# Mutating a nanobody against a BolA family transcriptional regulator

An arginine on a helix was the most distinctive residue of the binding site on this target, a BolA family transcriptional regulator. Arginine offers a binder two kinds of surface: a hydrocarbon stem to lean on, and a positively charged tip that donates hydrogen bonds. Every structure here was predicted, and every binding outcome was computed from those structures rather than measured.

Target sequence: MSETRIAAIRQRLTDALEPSYLEVIDESHLHVGHPGAKDGKGHFRVVISSKQFKGLRPIAQHRLVYDAVADLLETDVHALSIEVR

Starting nanobody sequence: QVQLQESGGGLVQPGGSLRLSCAASGFISRHSMLSWVRQAPGEGREWVSFIAVSIGLKYYADSVKGRFTIARDNVKNTLYLLMDSLKSDDTAVYYCAKSKRGSSYSSEFYWGQGTQVTVSS

Co-folded model of the target and the binder:
């Protein structure tokens, strides 16, 4: 379940941004106020570097990441934190 | 197909406030990202803020964080930018933008025609 969502996030980010570094981490266990079994959604952290971020301010970098996974938000990904390197 | 029309710009003194509106016609899906982008004379476009419609996440450029608030009214199909503590550096044409629905890596947007904000010293 978690690994399937990680794979989906990785695929979207790889296809859209061709990252030079990419790590997708399931952090659902850090958000104890939301029973994961009820809605199946998770909390993920993305650590990413991409040449497409060159010259962009952080808001634009974050937007590119969110645009890439937009179809996964709400249904598969409840929260996504982004660290650009 | 979506059409966007900004309004609410004007001339304001430093420290003043404005509320910008962006009326959208057409369907706004839950996968949409709605944004405010500004462009000062002779400058490139600068992303100011965006909202992810599906989960209501809001993001701000560091230059406006704490002073600007993005908000959406689903019933009126309207995006807002509440601007407080305005500075001369905020002078620009402000555009609303919506990402086009489709593949997750599309970079295409629907754009409004813009509304001028002028902060005079």

Residues are numbered sequentially along each chain, without an antibody numbering scheme. The arginine, target R63, initially met binder W47 and F109 and formed a hydrogen bond with binder S35. Binder F50 lay across target I59, H62, R63 and Y66. Further along the target chain came the acidic D67, D71 and E74. All three of the nanobody's binding loops, CDR1, CDR2 and CDR3, took part. Each mutant was made from the current lead, the best design up to that point.

## R to T at position 30, S to T at 35, Y to L at 105, F to Y at 109

Relative to the starting design, this quadruple mutant was predicted to bind worse. Binder R30 had formed a salt bridge with target E74, binder Y105 had rested on target A16, and binder S35 and F109 had both engaged target R63. Threonine cannot supply arginine's charge, but the mutant could not be placed reliably, and no single mutation could be blamed. The starting design remained the lead.

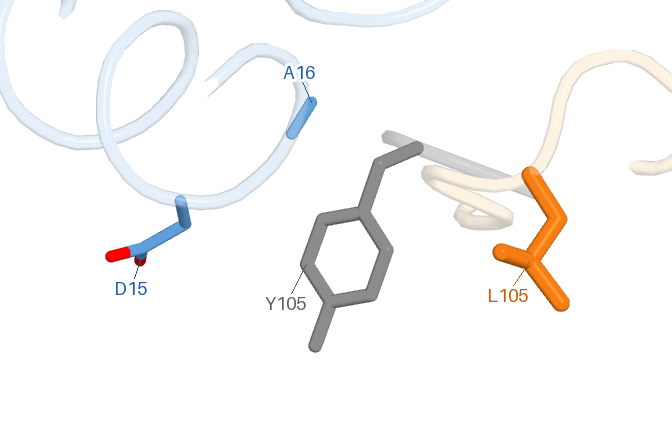
Y to L at position 105, overlaid on the earlier pose near target D15 and A16, with the old side chain gray, the new one orange and target residues blue. In every panel, a dashed line is a polar contact in that particular model; some don't hold up in repeat predictions, and the text doesn't count them.

## M to I at position 33, A to V at 52, L to K at 57, S to L at 106

The binder was altered by these four mutations, and its predicted grip on the target tightened. Binder M33 had touched only target Y66, whereas I33 reached R63, Y66 and D67. Binder A52 had grazed target L73, while V52 settled against Y66.

Binder K57 kept only a trace of the leucine's contact with target Y66. Binder L106 found no steady partner, where serine had brushed target D67. A closer fit of branched hydrophobic side chains around Y66 is a plausible explanation, though no mutation was tested alone. All four were carried forward.

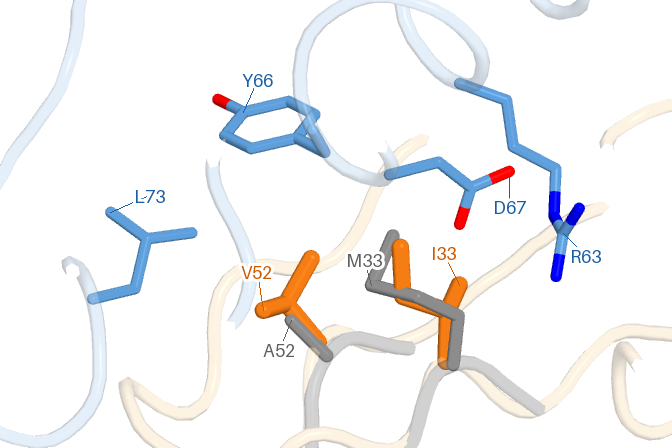
M to I at position 33 and A to V at position 52, with target R63, Y66, D67 and L73.

## R to K at position 30, F to Y at 50, S to D at 54, S to G at 99

In silico, this mutant's affinity fell far below that of the current lead. In the lead, binder R30 and S54 lay against target E74, binder F50 covered four helix residues, and binder S99 skimmed target R63 and D67. The mutations changed charge, polarity and flexibility together, and no dependable structure emerged to separate their effects. None was kept.

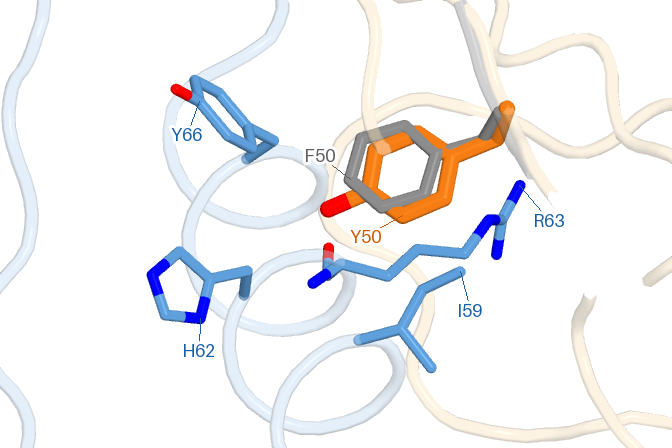
F to Y at position 50, overlaid on the earlier pose with target I59, H62, R63 and Y66.

## F to I at position 50

F to I at position 50 appeared highly detrimental to predicted binding and was dropped. This CDR2 ring had spanned target I59, H62, R63 and Y66. Isoleucine is also hydrophobic, but it is shorter and has no flat face, so it probably could not cover the same patch. Its own contacts remained uncertain.

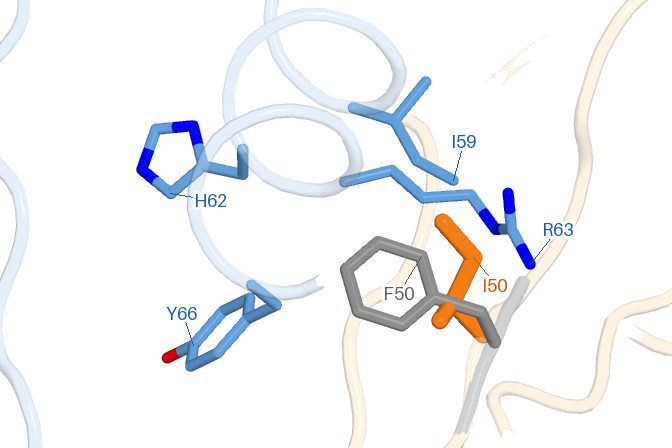
F to I at position 50, overlaid on the earlier pose with target I59, H62, R63 and Y66.

## I to D at position 33

Relative to the current lead, I to D at position 33 was predicted to bind far worse. The CDR1 isoleucine had nestled against target R63, Y66 and D67. The mutant gave no trustworthy complex, but aspartate would remove nonpolar surface and bring a negative charge close to target D67. Having R63 nearby apparently did not compensate, and isoleucine stayed.

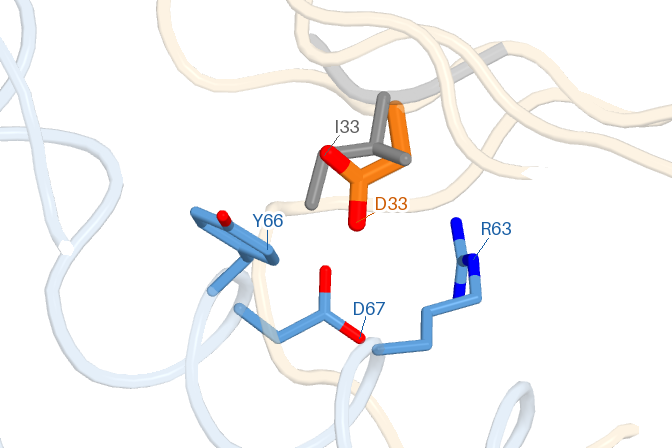
I to D at position 33, overlaid on the earlier pose with target R63, Y66 and D67.

## S to W at position 103

The binder was altered by S to W at position 103, and its modelled grip loosened greatly. The CDR3 serine had lightly touched target D67. With tryptophan, the binder shifted on the target and the new ring only grazed target A16. The original arrangement may have had no room for so large a side chain. The lead kept its serine.

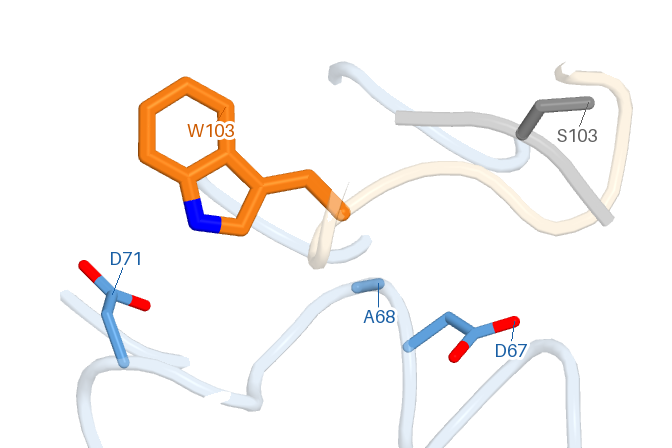
S to W at position 103, with the earlier binder overlaid on the new pose near target D67, A68 and D71.

## F to Y at position 50

With F to Y at position 50 alone, computed affinity declined steeply from the current lead's. Tyrosine adds just a hydroxyl to the ring that had covered target I59, H62, R63 and Y66, yet the binder could no longer be placed with confidence. The hydroxyl may have lacked space or a hydrogen-bond partner. This mutation, damaging even without its three earlier companions, was discarded.

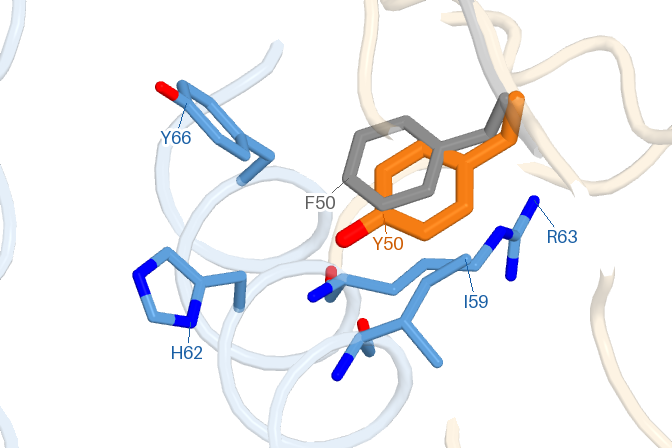
F to Y at position 50, overlaid on the earlier pose with target I59, H62, R63 and Y66.

## S to D at position 54

S to D at position 54, also from that earlier group, appeared very harmful to predicted binding on its own. The CDR2 serine had sat against L73 and E74 in a target loop. Repulsion between aspartate and E74 is a reasonable inference, although there was no reliable structure to show it. Serine was retained.

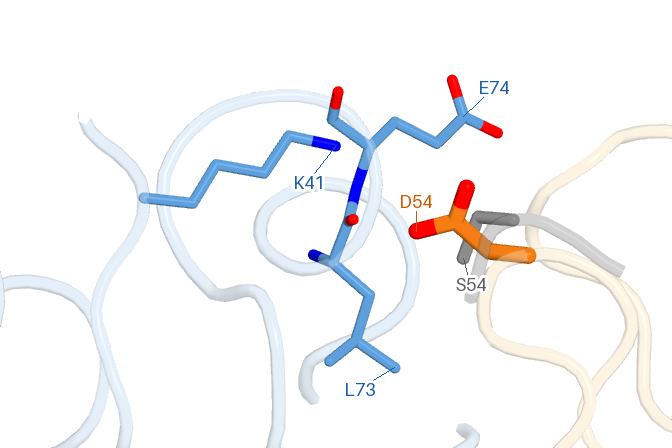
S to D at position 54, with target K41, L73 and E74.

## S to D at position 99

Compared with the current lead, S to D at position 99 was expected to bind much worse. This CDR3 serine had made glancing contact with target R63 and D67. Aspartate might have paired with the arginine, but the neighbouring acid and the cost of shedding water perhaps outweighed that attraction. The mutant's placement was uncertain, and the lead stood.

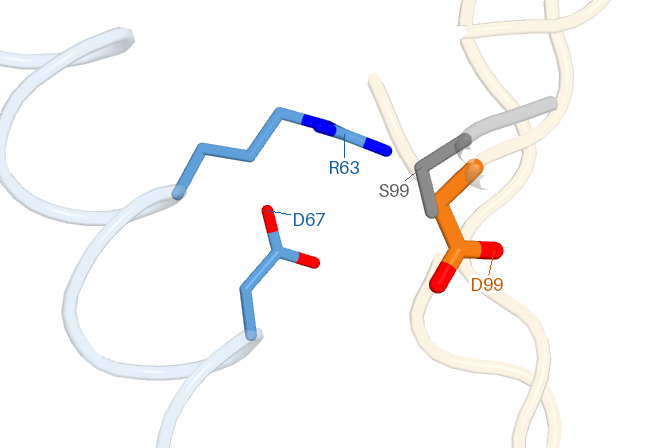
S to D at position 99, overlaid on the earlier pose with target R63 and D67.

## R to D at position 30

The mutation R to D at position 30 sharply loosened the binder's predicted grip. The CDR1 arginine had lain against target E74, so reversing its charge probably turned attraction into repulsion. No dependable contacts could be read for the aspartate, and arginine stayed.

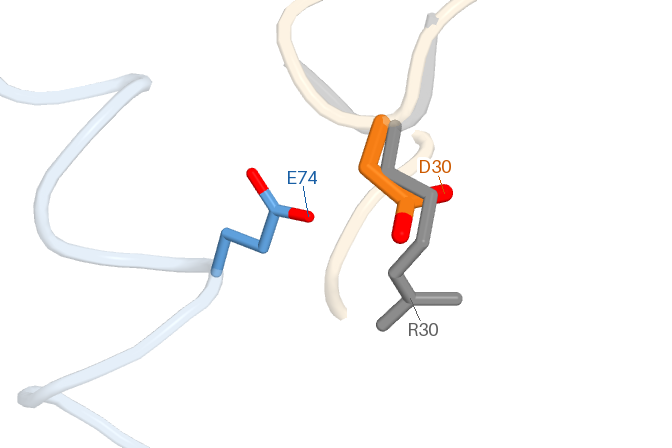
R to D at position 30, overlaid on the earlier pose with target E74.

## Y to F at position 59

In silico, Y to F at position 59 improved affinity over the current lead. The binder's CDR2 tyrosine had rested on target I59 and H62, with a hydrogen bond to H62. Phenylalanine gave up that bond, stayed against both residues and also reached target P58. An interface hydrogen bond replaces bonds to water, so its net worth can be small, and here the ring's fit may have mattered more. The mutation was carried forward.

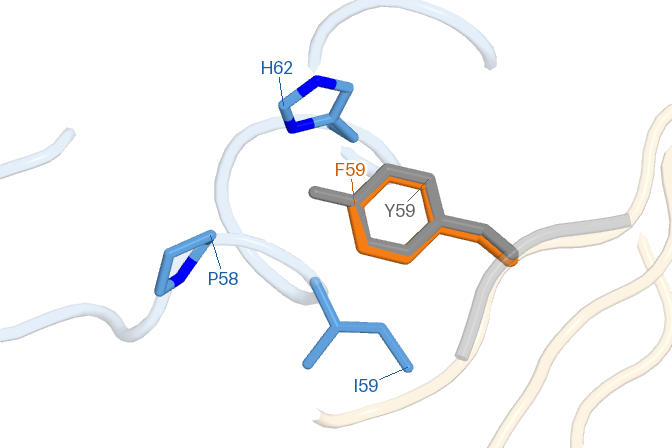
Y to F at binder position 59, with target P58, I59 and H62.

## F to D at position 109

F to D at position 109 appeared beneficial to predicted binding. The CDR3 phenylalanine had leaned on target R63, and aspartate replaced that contact with a salt bridge. Unlike binder positions 33 and 99, this one met R63 without also touching target D67, which may explain why an acid suited it.

Elsewhere, binder L106 gained a contact with target R63, while binder R30 left target E74 and binder S104 left target L64. This mutant became the current lead.

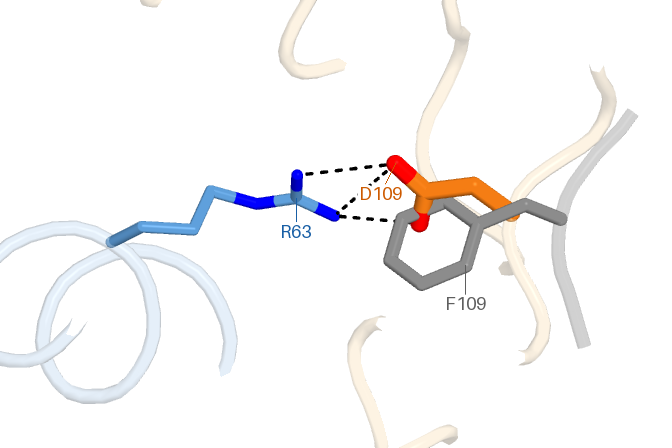
F to D at position 109, with target R63.

## I to E at position 33, S to M at 54, F to Y at 59, S to E at 99

Relative to the current lead, this combination was predicted to bind far worse and was set aside. In the lead, binder S54 now only brushed target L73 and E74, and binder F59 lay on target H62 and Y66. Both new glutamates replaced residues near target D67, echoing the aspartates tried at 33 and 99. Repulsion was again plausible, but with four mutations and no reliable structure, the cause stayed open.

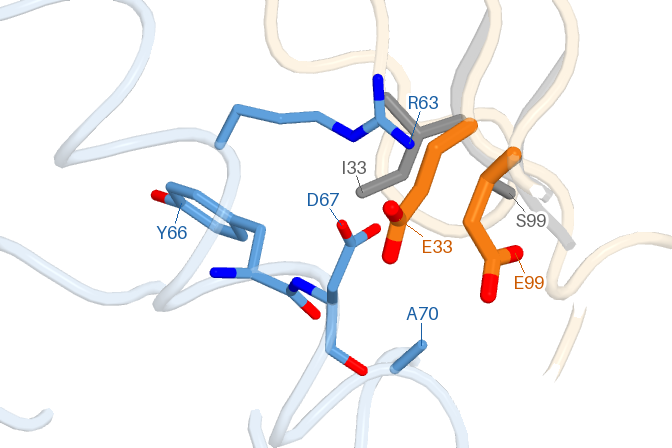
I to E at position 33 and S to E at position 99, overlaid on the earlier pose with target R63, Y66, D67 and A70.

## H to F at position 31, F to Y at 59, S to P at 103, D to Y at 109

The binder took these four mutations together, and its computed grip weakened greatly. Binder F31 still touched target D71 but lost histidine's hydrogen bond to the backbone of target A70. Binder Y109 lay against target R63 without the salt bridge. Binder Y59 left target H62 and hydrogen-bonded to Y66, while binder P103 only grazed target R12 and D71.

Binder I55 and L106 also lost contacts, though S54 and A61 gained some. Losing two well-matched polar interactions may have contributed, but neither loss was isolated. The lead was unchanged.

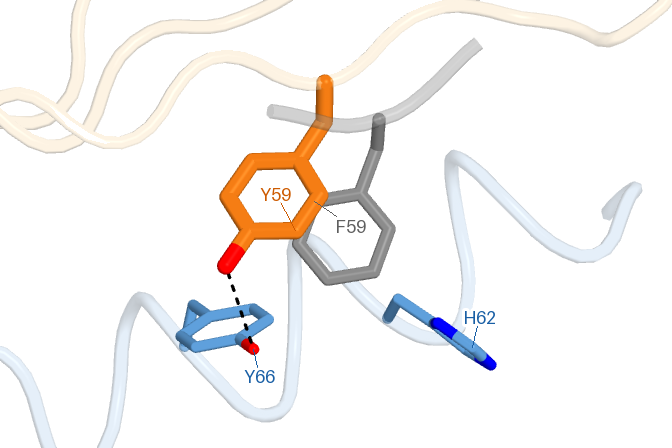
F to Y at position 59, with target H62 and Y66.

## F to R at position 50

Modelled affinity dropped far below the current lead's with F to R at position 50. Arginine would put a flexible, positive side chain beside target R63, where a ring had also covered I59, H62 and Y66. No convincing complex emerged. Since uncharged replacements had fared badly too, losing phenylalanine's fit seemed a more general explanation than repulsion. The mutation was dropped.

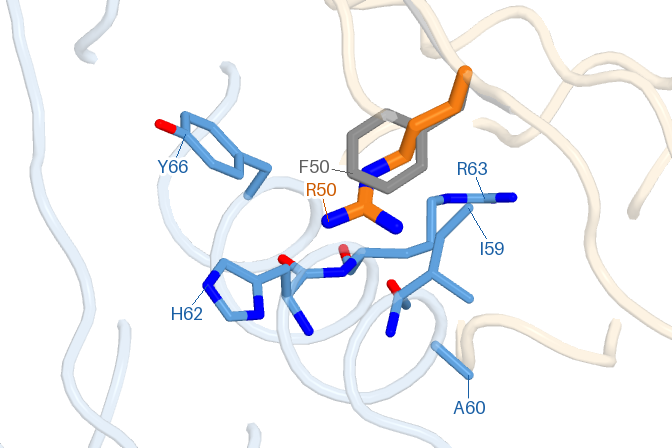
F to R at position 50, overlaid on the earlier pose with target I59, A60, H62, R63 and Y66.

## S to A at position 32, I to V at 33, L to N at 106, D to Y at 109

This set appeared strongly detrimental to predicted binding and was not kept. Binder V33 touched target R63 and made a backbone hydrogen bond to it, but no longer reached Y66 or D67. Binder N106 lost leucine's hold on target R63 and L64. Binder Y109 traded the salt bridge for a hydrogen bond and close contact with R63, and position 32 had no steady partner either way.

Binder K57 and A61 gained contacts while I55 and F59 each lost one. The new hydrogen bonds apparently could not offset the lost nonpolar contact and charge pairing.

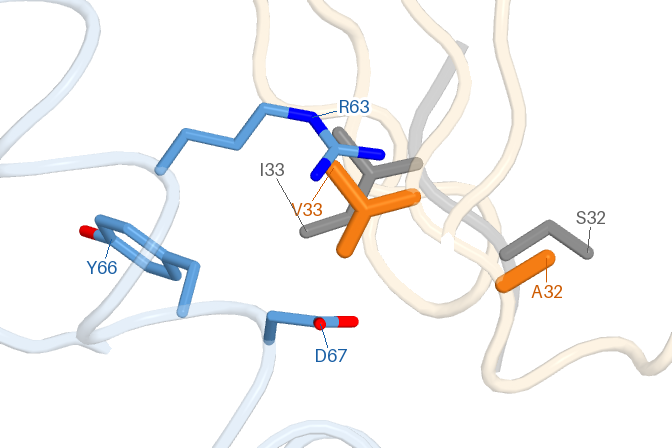
I to V at position 33 and S to A at position 32, with target R63, Y66 and D67.

## S to A at position 32

Relative to the current lead, S to A at position 32 alone was predicted to bind about the same. Neither side chain made lasting contact with the target, and the result pointed to the other three mutations as the likely source of the preceding decline. The lead kept serine.

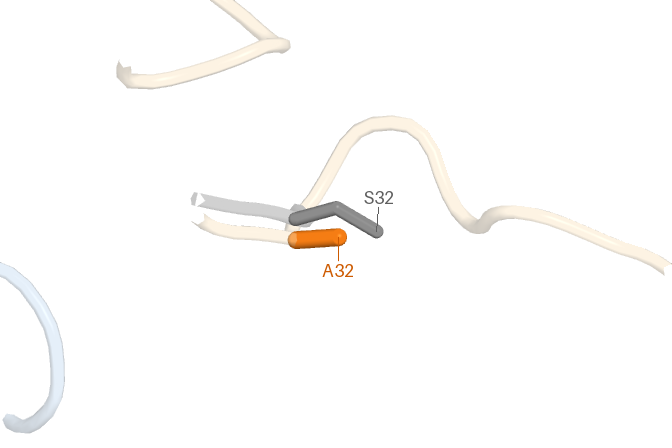
S to A at position 32, with no target residue close enough to draw.

## S to T at position 103

The binder was altered by S to T at position 103, and its predicted grip stayed about as it was. Serine's faint contact with target D67 disappeared, and threonine found no steady replacement. That contact therefore seemed to be worth little, which fitted the idea that tryptophan's problem here had been bulk. The mutation was not adopted.

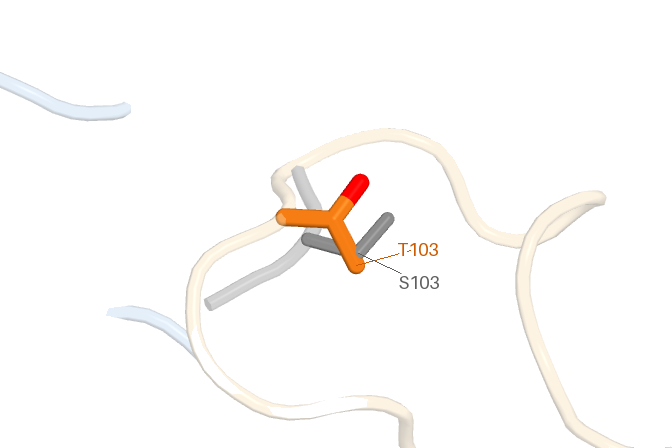
S to T at position 103, with no target residue close enough to draw.

## F to V at position 50

In silico, F to V at position 50 lowered affinity greatly relative to the current lead. The mutant could not be positioned reliably, but valine, even smaller than isoleucine, probably left much of target I59, H62, R63 and Y66 uncovered. Phenylalanine stayed.

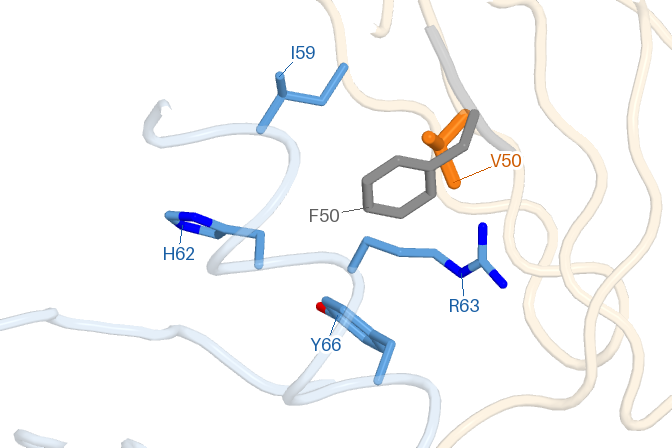
F to V at position 50, overlaid on the earlier pose with target I59, H62, R63 and Y66.

## The resulting design

The best design overall was the lead established by F to D at position 109, and it was predicted to bind far better than the start. It also carried M to I at position 33, A to V at 52, L to K at 57, Y to F at 59 and S to L at 106. Its interface was modelled with confidence.

Final nanobody sequence: QVQLQESGGGLVQPGGSLRLSCAASGFISRHSILSWVRQAPGEGREWVSFIVVSIGKKFYADSVKGRFTIARDNVKNTLYLLMDSLKSDDTAVYYCAKSKRGSSYLSEDYWGQGTQVTVSS

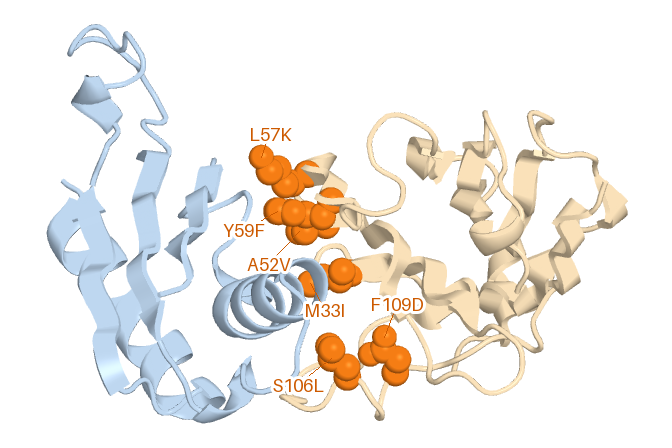
The whole final complex, with the target pale blue, the binder pale orange and side chains that differ from the start as orange spheres.

## What this target wants from a binder

The predictions favored a binder that used both sides of target R63's chemistry. Binder I33, W47, F50 and L106 surrounded it with largely nonpolar surface, while S35 supplied a hydrogen bond and D109 a salt bridge.

Along the same helix, they favored phenylalanine at binder positions 50 and 59, against target H62 and Y66. Tyrosine was predicted to be poorer at both, and position 50 tolerated none of the replacements tried. Branched hydrophobic residues at binder positions 33, 52 and 106 belonged to the favored interface, though they arrived together and their separate benefits were unresolved. Binder H31 on target A70 and D71, and binder I55 on target L73 and E74, completed the contact surface.

The predictions argued against acids at binder positions 30, 33, 54 and 99, near target D67 or E74, and against a bulky ring at 103. The one added acid they favored was at 109, where it could pair with target R63 without touching a target acid.